Target, YCII-related domain-containing protein from Bacteria: MYIVSLNYTAPLEKIDNLLEEHVQFLHAKYEAGIFIASGRKVPRTGGVIMARGCDLETLRAHLAEDPFHREQAATYEITEFSPTMTAAGFEALKD
Starting binder, a nanobody numbered sequentially along the chain: DVQLQASGGGSVQAGGSLRLSCVASQNNIEGLLMGWYRQVPGSQRERVALILGDLTVYAGSVEGRFTISRDNAKNSIYLQMNNLKPEDSAVYYCRAFVKRFYWGQGTQVTVSS

Computed backbone of the complex, before any changes:
Amino acid sequence: MYIVSLNYTAPLEKIDNLLEEHVQFLHAKYEAGIFIASGRKVPRTGGVIMARGCDLETLRAHLAEDPFHREQAATYEITEFSPTMTAAGFEALKD
Amino acid sequence: DVQLQASGGGSVQAGGSLRLSCVASQNNIEGLLMGWYRQVPGSQRERVALILGDLTVYAGSVEGRFTISRDNAKNSIYLQMNNLKPEDSAVYYCRAFVKRFYWGQGTQVTVSS
Repeated sequence: MYIVSLNYTAPLEKIDNLLEEHVQFLHAKYEAGIFIASGRKVPRTGGVIMARGCDLETLRAHLAEDPFHREQAATYEITEFSPTMTAAGFEALKD
Repeated sequence: DVQLQASGGGSVQAGGSLRLSCVASQNNIEGLLMGWYRQVPGSQRERVALILGDLTVYAGSVEGRFTISRDNAKNSIYLQMNNLKPEDSAVYYCRAFVKRFYWGQGTQVTVSS
């Protein structure tokens, strides 16, 4: 499983102008089964994406389709981990 | 498919207020990207406001005068428009993203000087 931490490198005005296309990108990857969840960081400095079902090279190719990536509006840090423990009701996340 | 029904338009004098409503046919709109756009004849639709969860976004020309809100129980979003100006006159459309984008039919706002 991957945790993608994206950090905005552009003013929020530029981020907001790309927001609709970014949401469209996220939902295409939900439908493809690559993205599991995503959300905004608190405070609003970026976002987090949970992904699985591909290798790291393939994940980077998917992330390159993000309008934030295309417009150089964010940077991406990827952490891979193996989810071996979960709370009750979240067992679908386990390896 | 999602159906969006926009209403609440009308004619007002400059400095007046209107509240637009948009009812979605889909339940559970809480996490959806929704918003308001406006169009004058001969121009492209311009984004007025967006709502996504707790995030609200406004066009610079309406910031401080317009407020977008959501009522999940009524499957509706609203646009409260205060201190209206003649340049705010347009057809106002609501929009929602549910796997793809859907548009409402629009509601006319006319602001007299």
Every structure and every binding result described here is computed by a model, and none of it is a laboratory finding.

Q: The first mutant is L52Y / V57I / V98F. Leu52 and Val57 sit in CDR2 and Val98 in CDR3. Leu52 gives a backbone hydrogen bond to the target's Arg40, Val57 lies against the target's Asp16, and Val98 has no lasting contact. What do a larger aromatic, a slightly longer aliphatic and a second aromatic do here?

A: Predicted binding is stronger, so all three mutations are carried forward. Tyr52 keeps the backbone hydrogen bond to Arg40 and now also touches the target's Leu19 and Val23. Ile57 still meets Asp16, and Phe98 remains without a lasting partner. The added contact of Tyr52 with two hydrophobic target residues probably helps, but the three mutations arrive together and cannot be ranked.

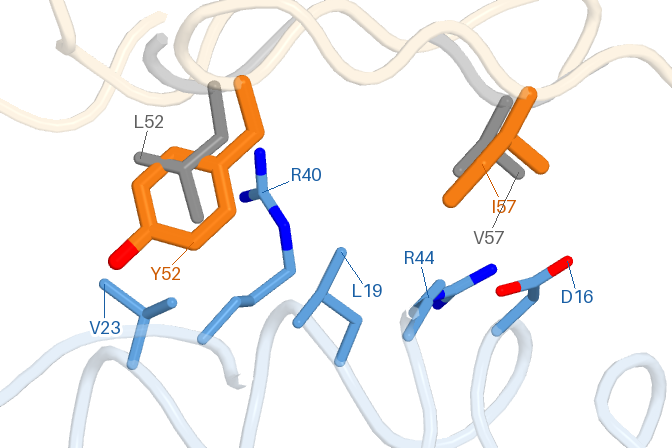
L52Y and V57I in close-up, with the old side chains gray, the new ones orange and the target's residues, including Asp16, Leu19, Val23 and Arg40, in blue. Throughout, dashed lines are the polar contacts of just the one model drawn; some don't hold up in repeat predictions, and the text doesn't count them.

Q: Next comes G31N / I57L / F98Y, made on the current lead. Gly31, in CDR1, and Phe98 have no steady partner on the target, while Ile57 rests on Asp16. Does it matter if Ile57 is swapped for its isomer while two polar groups appear nearby in sequence or beyond?

A: The predicted effect is negative, and the current lead stays as it is. Yet the contacts look the same: Leu57 still meets Asp16, and Asn31 and Tyr98 touch nothing lasting. The modelled contacts therefore don't explain the loss, and this mutant alone can't say which mutation causes it.

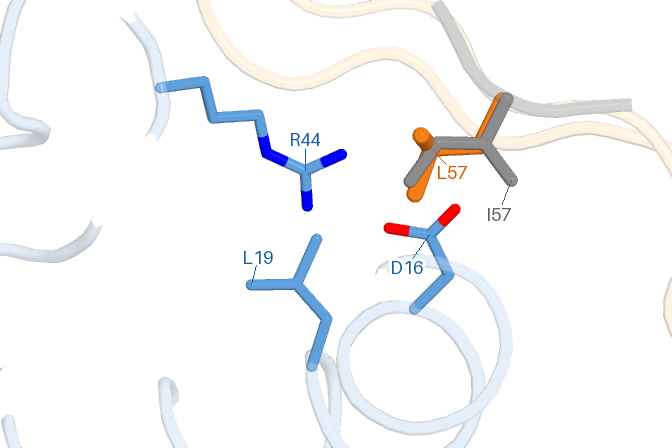
I57L in close-up, with the target's Asp16, Leu19 and Arg44.

Q: Suppose G31N is made by itself. Gly31 has no side chain beyond a hydrogen and no steady contact with the target. What does a polar amide do at this place in CDR1?

A: Predicted affinity is essentially unchanged, and the current lead keeps Gly31. Asn31 finds no lasting contact either, which fits a side chain that has little to do with the target. By inference, the loss in the previous mutant more likely lies with I57L, F98Y or the two together.

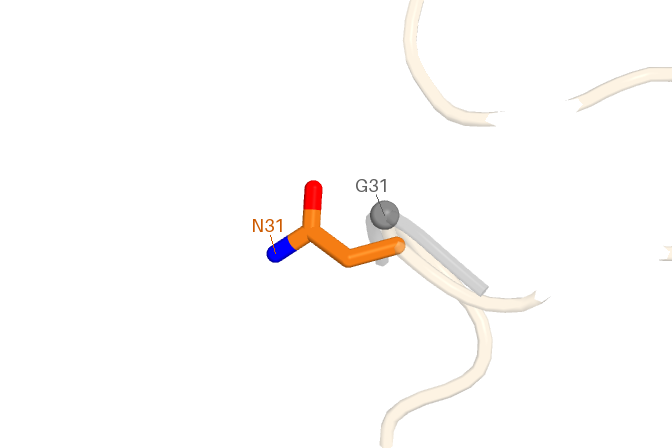
G31N in close-up, where no target residue is close enough to be drawn.

Q: The mutant L33F / L55Q / I57H changes three hydrophobic residues. In the current lead, Leu33 of CDR1 touches the target's Glu20 and Val23, Leu55 of CDR2 lies against the target's Arg40 and Arg44, and Ile57 meets Asp16. Can an aromatic, an amide and an imidazole take over?

A: By the model, this mutant is far less likely to bind, and the current lead stands. The prediction no longer settles on a reliable placement, so there are no new contacts to read. Replacing greasy Leu55 and Ile57 with polar side chains may contribute, but nothing here separates the three mutations.

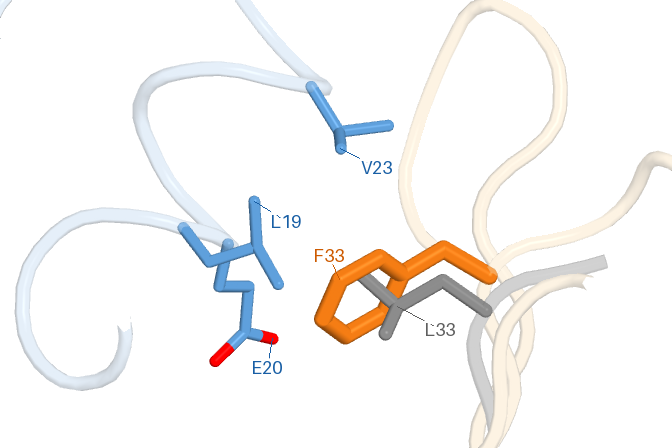
L33F in close-up, with the target's Leu19, Glu20 and Val23.

Q: Now F97Y, a single mutation in CDR3. Phe97 touches the target's Val23, Gln24 and His27. Tyrosine keeps the aromatic ring and adds one hydroxyl. Is that a harmless change?

A: The modelled interface deteriorates, and Phe97 stays in the current lead. Tyr97 still reaches Gln24 and His27 but loses Val23. A likely reason is polarity: the hydroxyl is a poor match for a spot that includes a hydrophobic valine.

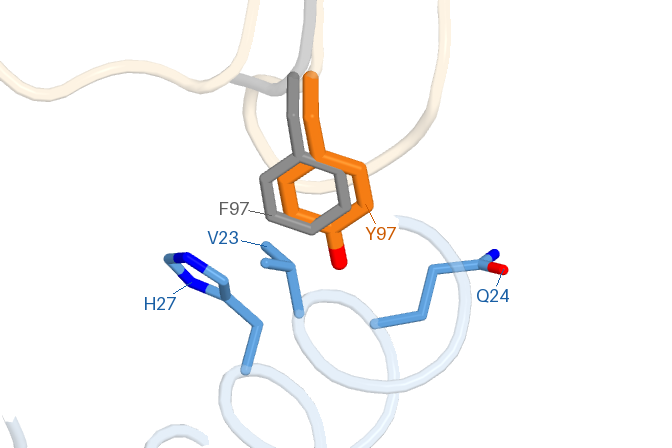
F97Y in close-up, with the target's Val23, Gln24 and His27.

Q: What about L55W on its own? Leu55 lies against Arg40 and Arg44 of the target, and tryptophan offers a broad aromatic surface that often sits well beside arginine.

A: Predicted binding is much weaker, and the current lead keeps Leu55. The model finds no dependable placement for this mutant, so no contact of Trp55 can be trusted. Size is the probable culprit, since tryptophan is far bulkier than leucine.

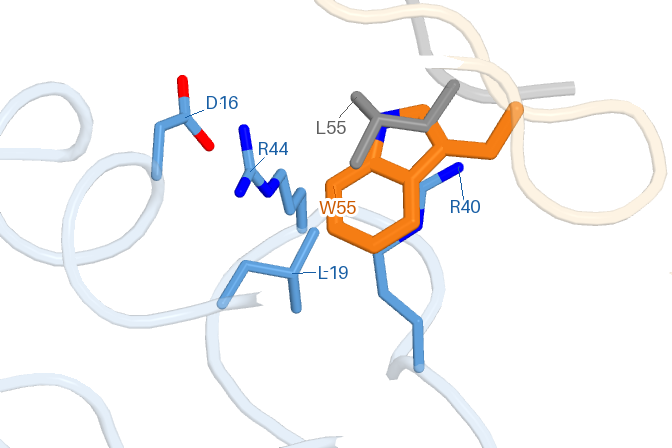
L55W in close-up, with the target's Asp16, Leu19, Arg40 and Arg44.

Q: K99W puts the same large aromatic into CDR3. Lys99 makes a backbone hydrogen bond to the target's His27 and also touches that residue. Does a ring serve better than a flexible, charged chain?

A: It is less likely to bind, by the model, so Lys99 remains in the current lead. Trp99 touches His27 and the target's Glu31, but the backbone hydrogen bond is gone. Losing that bond may cost more than the extra contact returns.

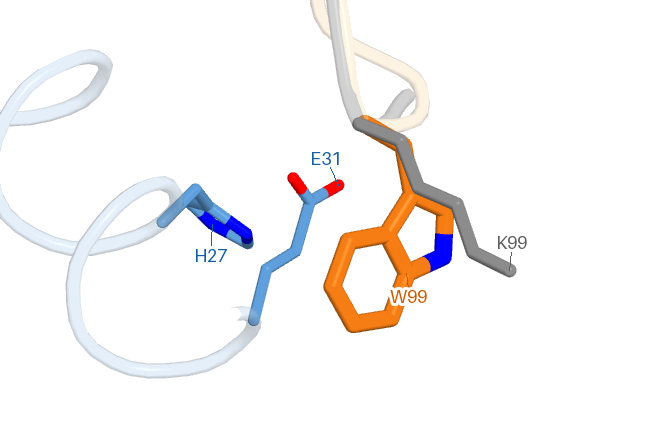
K99W in close-up, with the target's His27 and Glu31.

Q: The mutant L55D / F97K / F101L spans two loops. Leu55 touches Arg40 and Arg44, Phe97 touches Val23, Gln24 and His27, and Phe101 of CDR3 touches Glu20 and Gln24. Could an acid facing two arginines pay for the other changes?

A: Predicted affinity is far lower, and none of the three is kept. The modelled complex has no trustworthy arrangement, so whether Asp55 ever pairs with an arginine is unknown. Placing a charged lysine where Phe97 meets Val23 may hurt, though the mutations can't be judged separately.

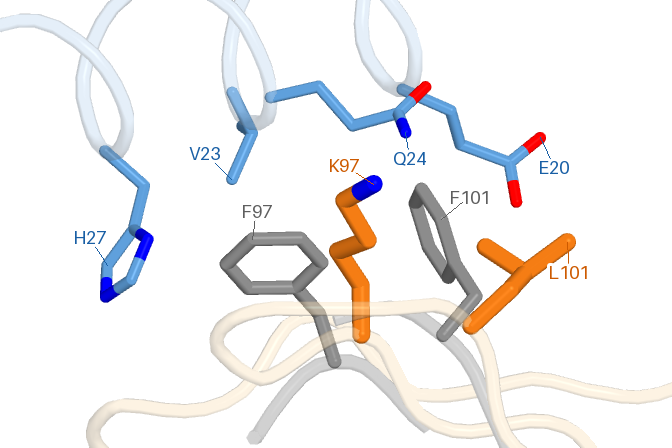
F97K and F101L laid onto the earlier design's pose, with the target's Glu20, Val23, Gln24 and His27.

Q: I57N tests position 57 alone. Ile57 rests against Asp16, an acidic residue on a target helix, and asparagine could in principle offer it a hydrogen bond. Is polar better than greasy here?

A: The predicted effect is strongly negative, and the current lead keeps Ile57. Asn57 still touches Asp16, but no hydrogen bond appears. The surviving contact doesn't account for so large a drop; the loss of isoleucine's hydrophobic bulk is a reasonable guess.

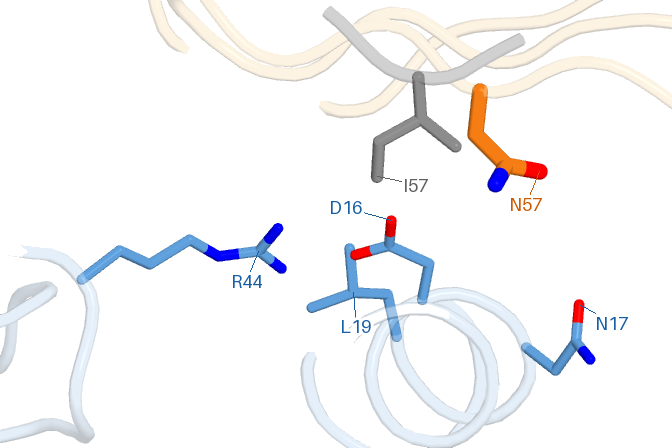
I57N in close-up, with the target's Asp16, Asn17, Leu19 and Arg44.

Q: F97R returns to the CDR3 residue that touches Val23, Gln24 and His27. Arginine is long and positively charged, and the target's helices carry several acids. Does the charge find a use?

A: The modelled interface deteriorates badly, so Phe97 stays. Arg97 touches only His27, with Val23 and Gln24 both lost and no acidic partner gained. A positive charge is probably ill-suited to a spot where the original side chain meets a hydrophobic valine.

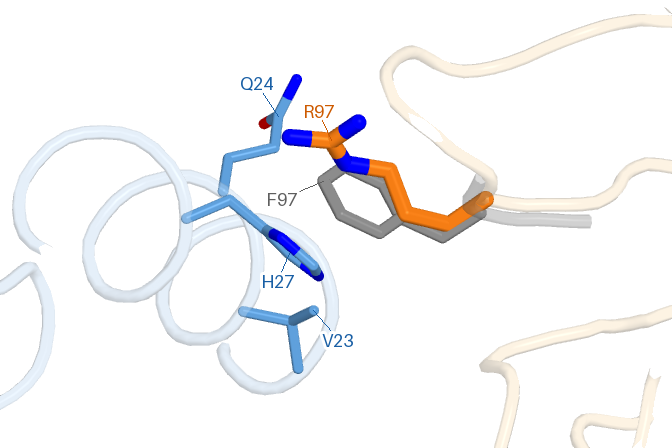
F97R in close-up, with the target's Val23, Gln24 and His27.

Q: In L33D / F97W / K99A, Leu33 starts out touching Glu20 and Val23, Phe97 touches Val23, Gln24 and His27, and Lys99 holds His27 through a backbone hydrogen bond and direct contact. What follows from an acid, a larger ring and a trimmed side chain together?

A: Predicted binding is much weaker, and the current lead is unchanged. The model gives no reliable position for the mutant, so its contacts are unreadable. Asp33 would bring a negative charge towards the target's acidic Glu20, a plausible problem, but the blame can't be assigned within the trio.

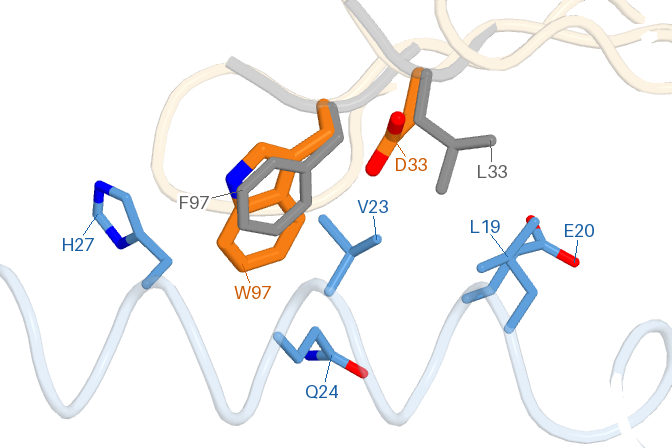
F97W and L33D laid onto the earlier design's pose, with the target's Leu19, Glu20, Val23, Gln24 and His27.

Q: L50I / Y52L / I57L reshuffles the aliphatics of CDR2. Leu50 touches Glu20, Tyr52 touches Leu19 and Val23 and gives its backbone hydrogen bond to Arg40, and Ile57 meets Asp16. Are these hydrophobic side chains interchangeable?

A: Not according to the prediction, which rates this mutant far less likely to bind; the current lead holds. Ile50 only grazes Leu19 and Glu20. Leu52 keeps Leu19 and the backbone bond to Arg40 but loses Val23, and Leu57 still meets Asp16. Elsewhere, the binder's Phe101 loses Glu20. The smaller side chain at 52 may explain part of this, but the mutations remain entangled.

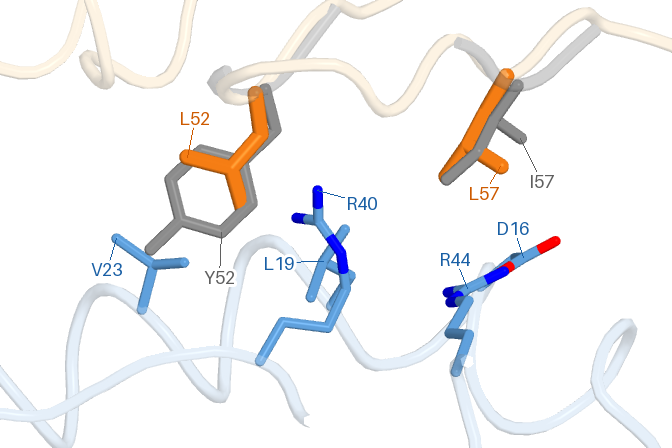
Y52L and I57L in close-up, with the target's Asp16, Leu19, Val23, Arg40 and Arg44.

Q: I57H is now made alone. Ile57 touches Asp16, and histidine could add hydrogen bonds to the polar residues around it. Do new polar bonds make up for a lost greasy side chain?

A: Predicted affinity is lower, and Ile57 is retained. His57 does form hydrogen bonds to the target's Asp16 and Asn17 and still touches Asp16, but the binder's Leu55 loses its contact with Arg40. The new bonds apparently don't repay the lost hydrophobic contact.

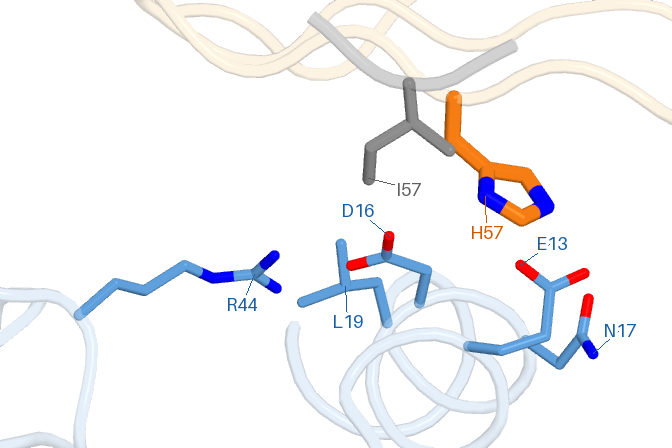
I57H in close-up, with the target's Glu13, Asp16, Asn17, Leu19 and Arg44.

Q: F97V replaces the CDR3 aromatic with a small aliphatic. Phe97 touches Val23, Gln24 and His27, and valine has much less surface to offer. What does the smaller side chain do?

A: The modelled interface improves, and Val97 joins the current lead. Val97 touches Glu20, Val23 and Gln24, giving up His27. Around it, Gly31 gains a backbone hydrogen bond to His27, Leu33 reaches Leu19, and Arg95 of CDR3 touches Glu20. Perhaps the smaller side chain leaves room for its neighbors to come closer, while staying hydrophobic beside Val23.

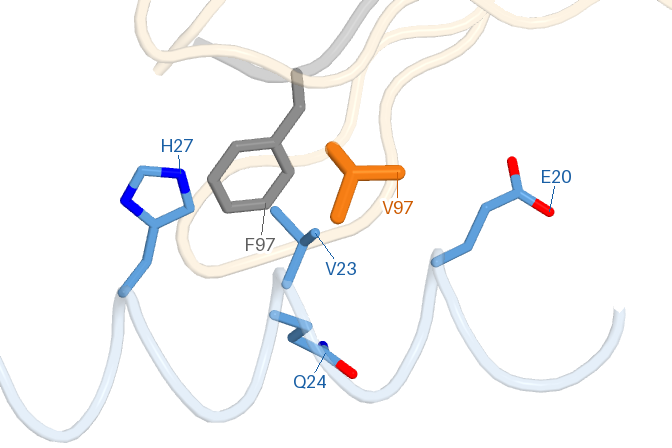
F97V in close-up, with the target's Glu20, Val23, Gln24 and His27.

Q: L32F / D54G / R100S takes one residue from each CDR. Leu32 has only a marginal contact with His27, Asp54 forms a salt bridge with Arg40, and Arg100 lightly brushes Gln24. What happens when the salt bridge goes and the two fringe residues change?

A: Predicted binding is stronger, and all three mutations enter the current lead. Phe32 and Ser100 keep the same slight contacts, and Gly54 only grazes Arg40. Tyr37 and Leu50 also lose contact with Glu20. With fewer contacts on show, the model's picture doesn't explain the gain, and no single mutation can claim it.

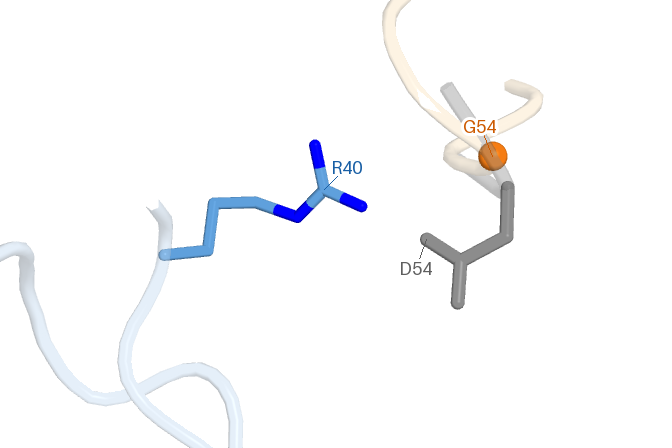
D54G in close-up, with the target's Arg40.

Q: Y52K / L55M / F98I alters two CDR2 residues and one in CDR3. Tyr52 touches Val23 and gives a backbone hydrogen bond to Arg40, Leu55 lies against Arg40 and Arg44, and Phe98 now touches His27. Can a charged chain, a flexible thioether and a branched aliphatic replace them?

A: The predicted effect is strongly negative, and the current lead survives intact. No dependable placement emerges, so the new contacts are unknown. Lys52 would put a positive charge near Arg40, which may count against it, but the three mutations can't be told apart.

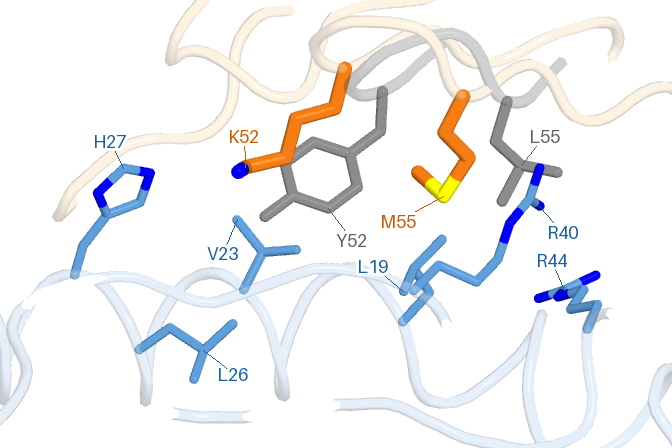
L55M and Y52K in close-up, with the target's Leu19, Val23, Leu26, His27, Arg40 and Arg44.

The best design overall is therefore the current lead, which carries L32F / L52Y / D54G / V57I / F97V / V98F / R100S and is predicted to bind far better than the starting binder: DVQLQASGGGSVQAGGSLRLSCVASQNNIEGFLMGWYRQVPGSQRERVALIYGGLTIYAGSVEGRFTISRDNAKNSIYLQMNNLKPEDSAVYYCRAVFKSFYWGQGTQVTVSS

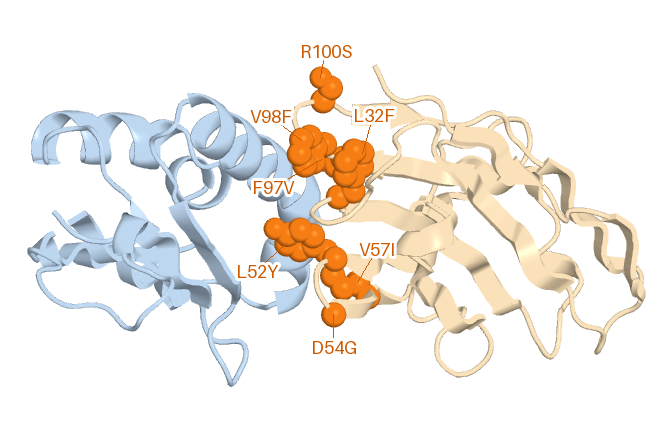
The whole final complex, with the target pale blue, the binder pale orange and the side chains that differ from the start shown as orange spheres.

What, then, does this target want from a binder? The predictions favor a hydrophobic center ringed by a few well-placed polar contacts. Position 97 gives the clearest lesson, because four mutations are tried there alone: a small aliphatic valine beats phenylalanine, tyrosine is weaker and arginine much weaker. Against the target's Val23, keep this side chain compact and uncharged.

At position 57, beside Asp16, isoleucine is favored. Histidine is weaker and asparagine much weaker, even though both still touch the acid, so a polar partner for Asp16 is not the answer here. Leucine appears only in losing groups, which leaves its own effect open. At position 55, near Arg40 and Arg44, keep leucine and avoid tryptophan; glutamine, aspartate and methionine also fail, but only in company.

Position 99 favors lysine over tryptophan. In the final model it forms a salt bridge with the target's Glu31 and a backbone hydrogen bond to Gln24. Arg95 forms a salt bridge with Glu20, while Tyr37 and Arg47 make hydrogen bonds to Glu20 and Asn17; these three are never varied, so keeping them is caution rather than a tested rule.

Leu33, Tyr52, Phe98 and Phe101 supply further hydrophobic or aromatic contact, and every group that replaces one of them is predicted to do worse, though none is tested alone. Gly31 tolerates asparagine in the early lead, but it later gains a backbone hydrogen bond to His27, so that tolerance may not carry over. Finally, the gain from L32F / D54G / R100S belongs to the group, and it warns that losing a visible salt bridge need not lower predicted affinity.